Mutating an antibody Fv against an OsmC-like protein

The starting design is an antibody Fv set against a largely helical, arginine-rich surface of an OsmC-like protein from Actinomycetaceae. All structures and binding changes here come from computational assessment of predicted interfaces, not from measurement.

Target: MAQLSARRIGHLHFTAVNDRGASVEIGKGPEQFTPGELMQLAVAGCQALSADSRFEQALGEDYHATFTVSADANREENRFTAFHTALEVEFADMPEEARAALLGRVDRAIERACTVGRTLDHPAPHNLEIRDAAGN

Starting design: VH: QVQLVQSGAEVKKPGASVKVSCKGSGYTFTDGYIHWVRQAPGQRLEWIGEIKAKNGKTKYNQKFKGRVTLTVDISASTAYMELSSLRSEDTAVYYCARERIGKGYHFDIWGQGTLVTVSS VL: DVVMTQSPLSLPVTPGEPASISCRSSQSIVEDELGYAFNWYLQKPGQSPQLLIYGASKRASGVPDRFSGSGSGTDFTLKISRVEAEDVGVYYCMQADQVPYTFGQGTKVEIK

Computed backbone of the complex, before any changes:
Amino acid sequence: MAQLSARRIGHLHFTAVNDRGASVEIGKGPEQFTPGELMQLAVAGCQALSADSRFEQALGEDYHATFTVSADANREENRFTAFHTALEVEFADMPEEARAALLGRVDRAIERACTVGRTLDHPAPHNLEIRDAAGN
Amino acid sequence: QVQLVQSGAEVKKPGASVKVSCKGSGYTFTDGYIHWVRQAPGQRLEWIGEIKAKNGKTKYNQKFKGRVTLTVDISASTAYMELSSLRSEDTAVYYCARERIGKGYHFDIWGQGTLVTVSS
Amino acid sequence: DVVMTQSPLSLPVTPGEPASISCRSSQSIVEDELGYAFNWYLQKPGQSPQLLIYGASKRASGVPDRFSGSGSGTDFTLKISRVEAEDVGVYYCMQADQVPYTFGQGTKVEIK
């Protein structure tokens, strides 16, 4: 995977970029996403993207969907304990049996394809190294 | 060596049940699915169902719903398929096969097969 | 159920010649970030099936490069650039996009 980078802009504020021209503001201020918000969006975004191809095939290239995401937290332990994604899809006139079959296909695909979900199911170590930017 | 080893051949009468085992070795058993597939003499392969090893979640071919039960015993790294109300047309070789999660939608390792013969 | 239709069903070949097997599905097979839920298996005489191609075009571990897969949507093809004696057996296509997962009728490849 390509390495992500971010630059400190000011007090509690970093601007992160990828190698495809996208950027995101990281921080607790206006127009910024906190790390916890980005984690929630990563969970829900992974679920939505893993579902997308099958909804597109069944409902059309212009199908309508939105999601919301929230998390439960253990405040004493300072950690998330659960993530809740609601993916709202416009099914139009799809018969109940066909909708159920489609949702089964989507559930199967999310379970198999979502890297973020699998990472949550199998905790990975995370480390930090601090270096002098001068290289000496 | 990654392997799936199945229980031996069975001869059953119509109306009976059969339980076939599938023991995984050489890999983390909870890191995937076990699928069951059968092949009647001279016929194509037919998918019966799948079970997620970690939590026992199943999906079945509706053709067999009500007659088939898939289970796992994680501590023994073993999956089971039980087929009830057997008929002569259930005579087939029954295979288990592994699917790894996140690697695609394919069965990369198969058991050796278990012949189940149903005759009166 | 998604019907998988293979052609031909019998394919006698001379060693060293190419072989081509087509598989058509009754419904379009979806491609996602893991690829197509479409696979090819070989069942050699007296053996369990073995994976040859997954994701429509990716060779399984240990499969020789004379095997290749291609296709999209409803039409998929397996090619063997030069058939060897060890390639005899029945080739099955399989879709794993919709439950129940389904296999083609099989193509019996045998030496002429």

Numbering is sequential along each chain, not by an antibody scheme. Heavy-chain Y33, E50, E99, I101, G102 and Y105 surround target R112, while heavy-chain K52 and K57 pair with target E111 and D107. Light-chain CDR-L1 covers target S50, S53, R54 and Q57, and CDR-L3 reaches target R105 and R108. Each variant is compared with the parent sequence, the best design so far.

Light-chain D97 forms salt bridges with target R54 and R105 and a backbone hydrogen bond with R108. What does D97Q do?

Result: The mutation is predicted to be harmful and is dropped. Glutamine only rests against target R105. Contacts shift elsewhere too, but the likely cost is removing a negative charge between two arginines.

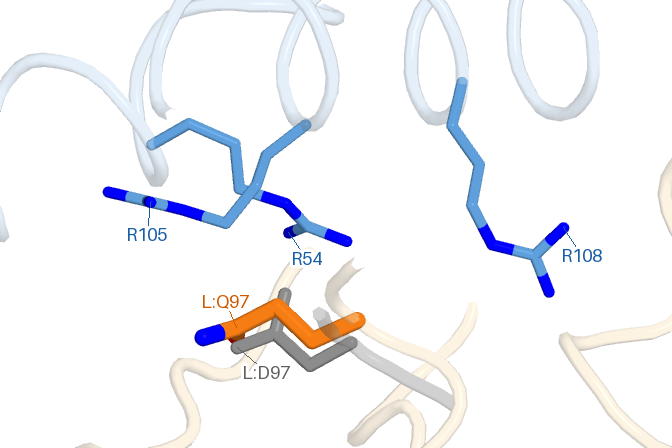
Light-chain D97Q with target R54, R105 and R108 (old side chain gray, new one orange, target residues blue). The close-ups each come from a single predicted structure, whose polar contacts are dashed; some don't hold up in repeat predictions, and the text doesn't count them.

What if that same aspartate changes through light-chain D97E + heavy-chain K54G, where the lysine only grazes target D121 and H122?

Result: This variant is predicted to bind more tightly and becomes the parent sequence. Glutamate keeps both salt bridges and also lies against target R105, while glycine makes no lasting contact. The longer acid may fit better, though this pair cannot separate the two mutations.

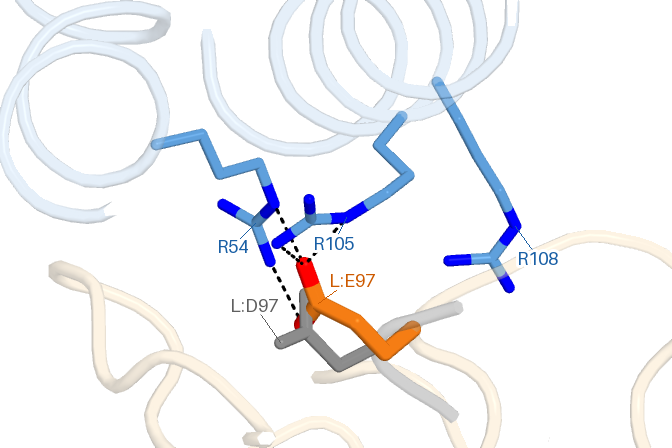
Light-chain D97E with target R54, R105 and R108.

Light-chain V30 nestles against target S53, R54 and Q57. How does V30E fare?

Result: The predicted effect is negative, so valine stays. Of those three contacts, glutamate retains only Q57. A compact nonpolar side chain seems to suit this spot better than an acid, despite the nearby arginine.

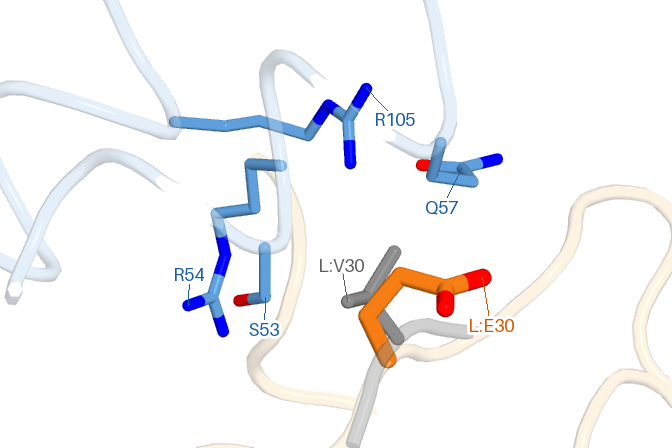
Light-chain V30E with target S53, R54, Q57 and R105.

Heavy-chain E99, in CDR-H3, forms a salt bridge with target R112. What follows from E99Y?

Result: It is predicted to destabilize the complex greatly and is discarded. No reliable placement emerges for the variant. Tyrosine removes a charge partner from R112 and may also crowd the site.

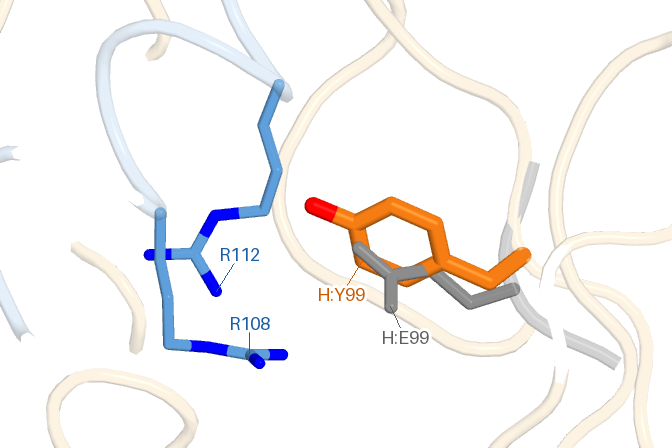
Heavy-chain E99Y with target R108 and R112.

Heavy-chain Y33, in CDR-H1, hydrogen-bonds to target E111 and lies against E111 and R112. What does Y33D change?

Result: The variant is predicted to bind far more weakly, and tyrosine stays. Aspartate gains a salt bridge to target R112, and backbone hydrogen bonds to that arginine appear, but heavy-chain E50 and I101 lose their contacts with it. Heavy-chain D31 also loses its bridge to target R118. The ring probably helps organize this cluster.

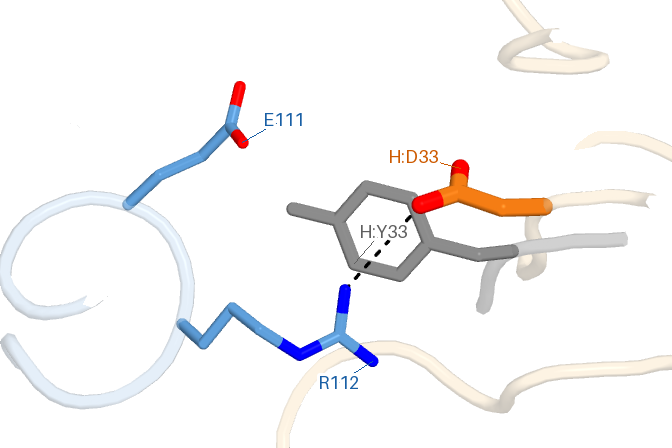
Heavy-chain Y33D with target E111 and R112.

What about heavy-chain E99Y + light-chain V30Y, replacing the acid at target R112 and the valine against target S53, R54 and Q57?

Result: The pair is predicted to be very harmful and is dropped. Its contacts cannot be assigned with confidence. E99Y alone could account for the loss, so this says little about V30Y.

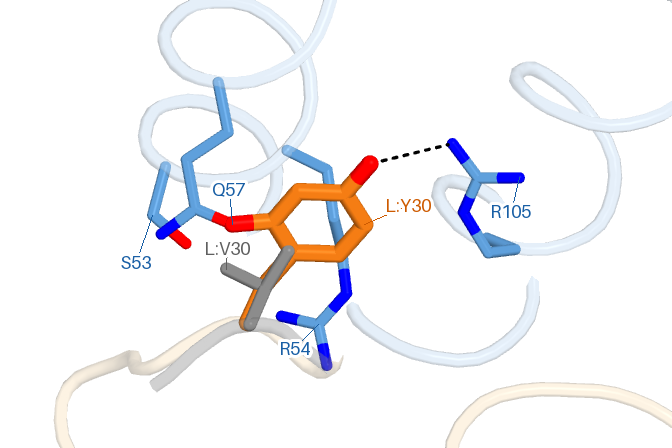
Light-chain V30Y with target S53, R54, Q57 and R105.

Light-chain S28 only brushes target Q57 and R105 in the parent sequence. What is the effect of S28Y?

Result: The mutation is predicted to be helpful and joins the parent sequence. Tyrosine settles against target Q57, probably supplying contact surface that serine is too small to offer.

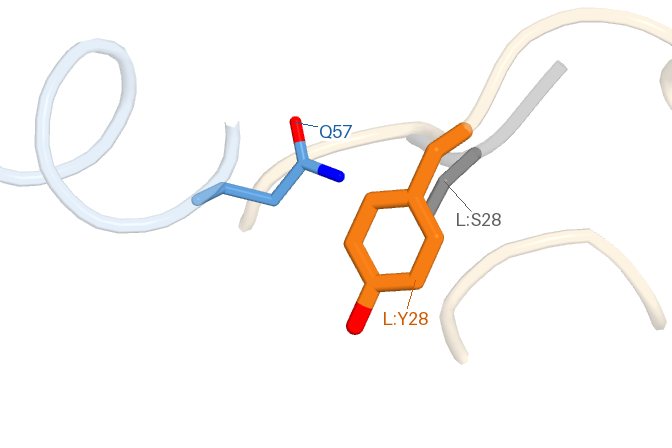
Light-chain S28Y with target Q57.

Light-chain Y28 now touches target Q57, and light-chain E97 bridges target R54 and R105. What happens on reverting both with Y28S + E97D?

Result: The reversion is predicted to destabilize the complex and is not kept. Serine makes a backbone hydrogen bond to target Q57, and aspartate keeps both bridges. However, their packing against target Q57 and R105 disappears, as does a backbone bond to R108. New hydrogen bonds to target S50 and S53 apparently do not compensate.

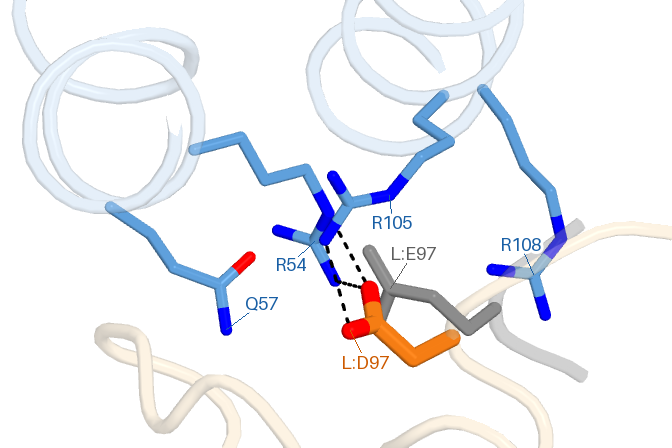
Light-chain E97D with target R54, Q57, R105 and R108.

In CDR-H2, heavy-chain K52 pairs with target E111 and heavy-chain K59 skims target D107, while light-chain A37 has no stable contact. How does heavy-chain K52R + K59D with light-chain A37P compare?

Result: The predicted effect is positive, and all three enter the parent sequence. Arginine bridges both target E111 and D121. The new aspartate pairs with target R108, as heavy-chain E50 now does, while proline just grazes target R54. Better charge matching is a plausible reason, though no single mutation can take the credit.

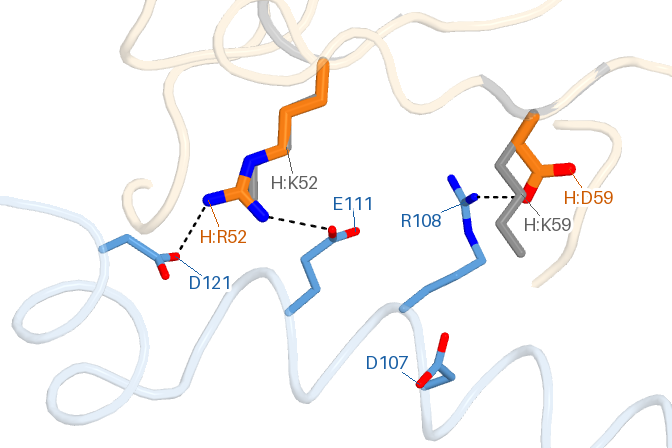
Heavy-chain K52R + K59D with target D107, R108, E111 and D121.

Heavy-chain R52 spans target E111 and D121, light-chain E97 spans target R54 and R105, and light-chain Y36 makes no consistent contact. What does heavy-chain R52K with light-chain Y36L + E97D do?

Result: This combination is predicted to bind more weakly and is set aside. Lysine misses target D121, aspartate keeps its bridges but loses packing against target R105, and leucine adds no contact. Heavy-chain D31 also loses a hydrogen bond to target H122. With charges unchanged, side-chain reach may be what matters.

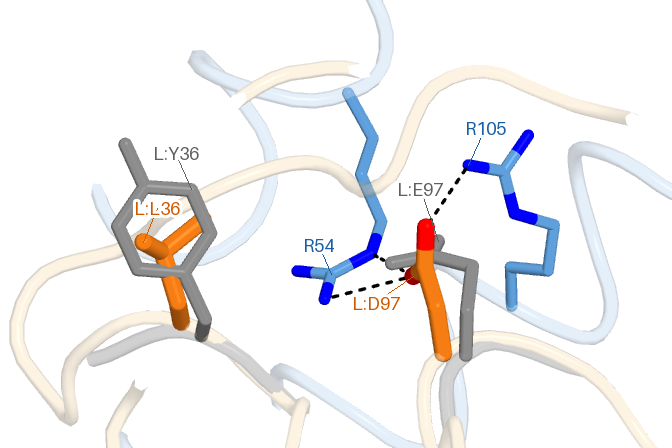
Light-chain E97D + Y36L with target R54 and R105.

Heavy-chain Y105 leans on target R112, and light-chain Y28 on target Q57. What comes of heavy-chain Y105W + light-chain Y28S?

Result: Together they are predicted to be harmful, and neither is kept. Tryptophan covers target R108, A109 and R112, but serine hardly reaches Q57, and hydrogen bonds to target H122 and S50 vanish. The cost could come from losing light-chain Y28, from the larger ring, or from both.

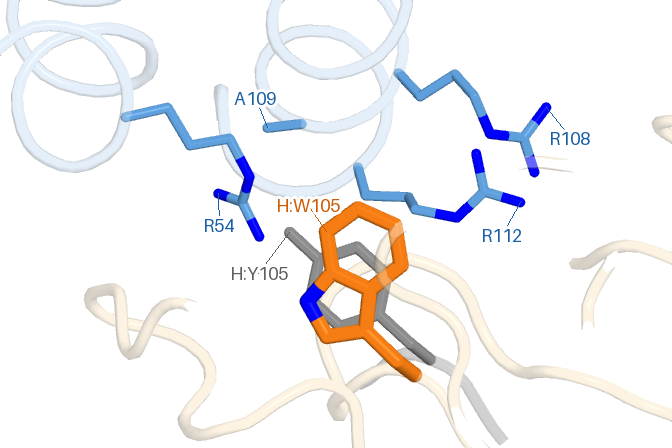
Heavy-chain Y105W with target R54, R108, A109 and R112.

Light-chain V30 sits against target S53, R54 and Q57, and light-chain L34 against target R112 and A113. How does V30Y + L34I fare?

Result: The predicted effect is strongly negative, so the parent sequence stands. Isoleucine keeps leucine's contacts. Tyrosine makes a backbone hydrogen bond to target R54 but packs only against Q57, which light-chain Y28 no longer rests on. A bridge to target R108 and a hydrogen bond to S50 also go. Crowding by the new ring seems likely, although L34I may contribute.

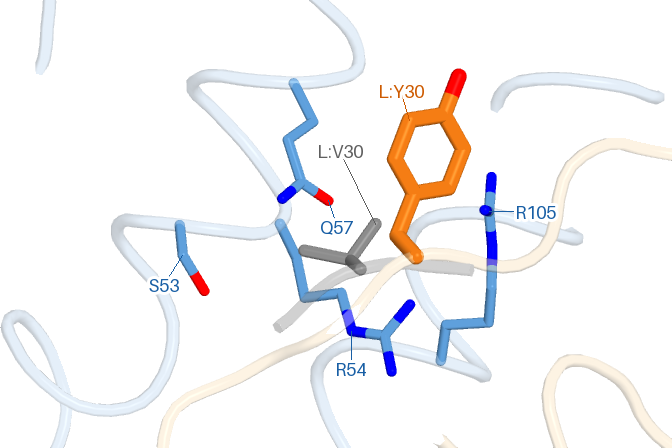
Light-chain V30Y with target S53, R54, Q57 and R105.

Heavy-chain Y33 hydrogen-bonds to target E111, light-chain Y28 touches target Q57, and light-chain E33 contacts target S50 and A113. What about heavy-chain Y33F with light-chain Y28S + E33R?

Result: The set is predicted to be harmless but brings no gain and is not adopted. Phenylalanine lies against target E111 and R112, and arginine hydrogen-bonds to target S50 and the A113 backbone. Serine scarcely meets target Q57, and links to target D121 and H122 are lost. The new contacts may offset these losses.

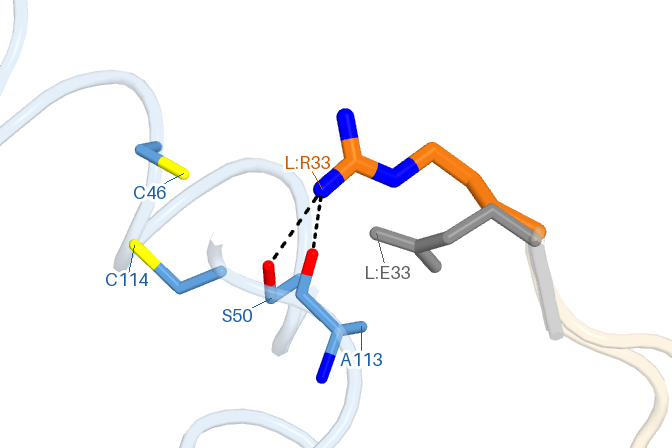
Light-chain E33R with target C46, S50, A113 and C114.

Heavy-chain Y33 contacts target E111 and R112, whereas light-chain F38 has no regular target partner. What does heavy-chain Y33F + light-chain F38L do?

Result: Predicted binding is about the same, and the parent sequence is retained. Leucine makes no lasting contact. Phenylalanine gives up the hydrogen bond but touches both target residues. Set beside heavy-chain Y33D, this suggests that the ring matters more than its hydroxyl.

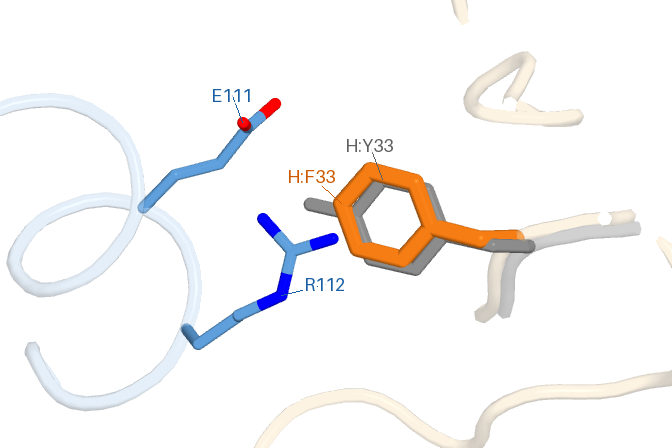
Heavy-chain Y33F with target E111 and R112.

Heavy-chain D59 pairs with target R108, light-chain D32 pairs with target R54, and light-chain E33 contacts target S50 and A113. What follows from heavy-chain D59L with light-chain D32L + E33D?

Result: The variant is predicted to destabilize the complex severely and is rejected. Its modelled position is too uncertain to show contacts. Removing two acidic partners of target arginines is a plausible cause, but the three effects cannot be separated.

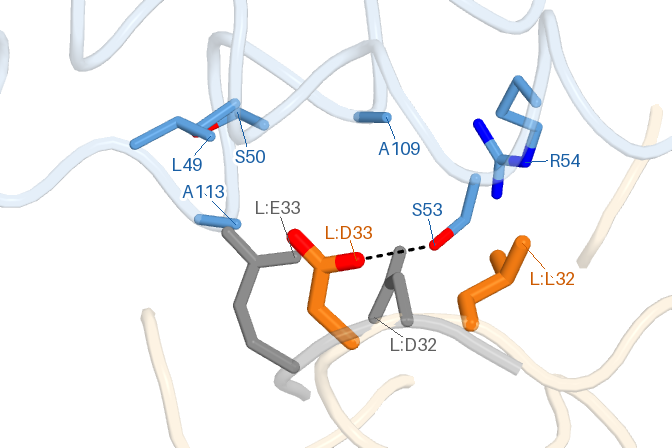
Light-chain E33D + D32L with target L49, S50, S53, R54, A109 and A113.

The best design overall carries heavy-chain K52R + K54G + K59D and light-chain S28Y + A37P + D97E. It is predicted to bind far more tightly than the starting design, with a confidently modelled interface.

Final design: VH: QVQLVQSGAEVKKPGASVKVSCKGSGYTFTDGYIHWVRQAPGQRLEWIGEIRAGNGKTDYNQKFKGRVTLTVDISASTAYMELSSLRSEDTAVYYCARERIGKGYHFDIWGQGTLVTVSS VL: DVVMTQSPLSLPVTPGEPASISCRSSQYIVEDELGYPFNWYLQKPGQSPQLLIYGASKRASGVPDRFSGSGSGTDFTLKISRVEAEDVGVYYCMQAEQVPYTFGQGTKVEIK

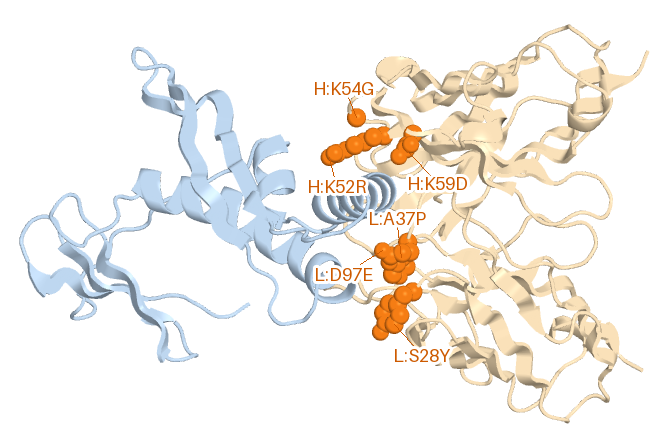
The final complex, with the target pale blue, the binder pale orange and side chains that differ from the start as orange spheres.

Against this target, the predictions favor acids facing its arginines: heavy-chain E99 and E50 at target R112, heavy-chain E50 and D59 at target R108, light-chain D32 at target R54, and light-chain E97 between target R54 and R105. They also lean toward long reach, with glutamate at light-chain 97 and arginine at heavy-chain 52 facing target E111 and D121, although that evidence comes from combined mutations.

For shape, they favor an aromatic ring at heavy-chain 33, compact valine at light-chain 30 and tyrosine at light-chain 28 against target Q57. Light-chain 33 appears to tolerate a long side chain of either charge. The changes to avoid are neutralizing the arginine-facing acids, placing an acid at heavy-chain 33 or light-chain 30 merely because an arginine is close, and probably adding bulk at light-chain 30.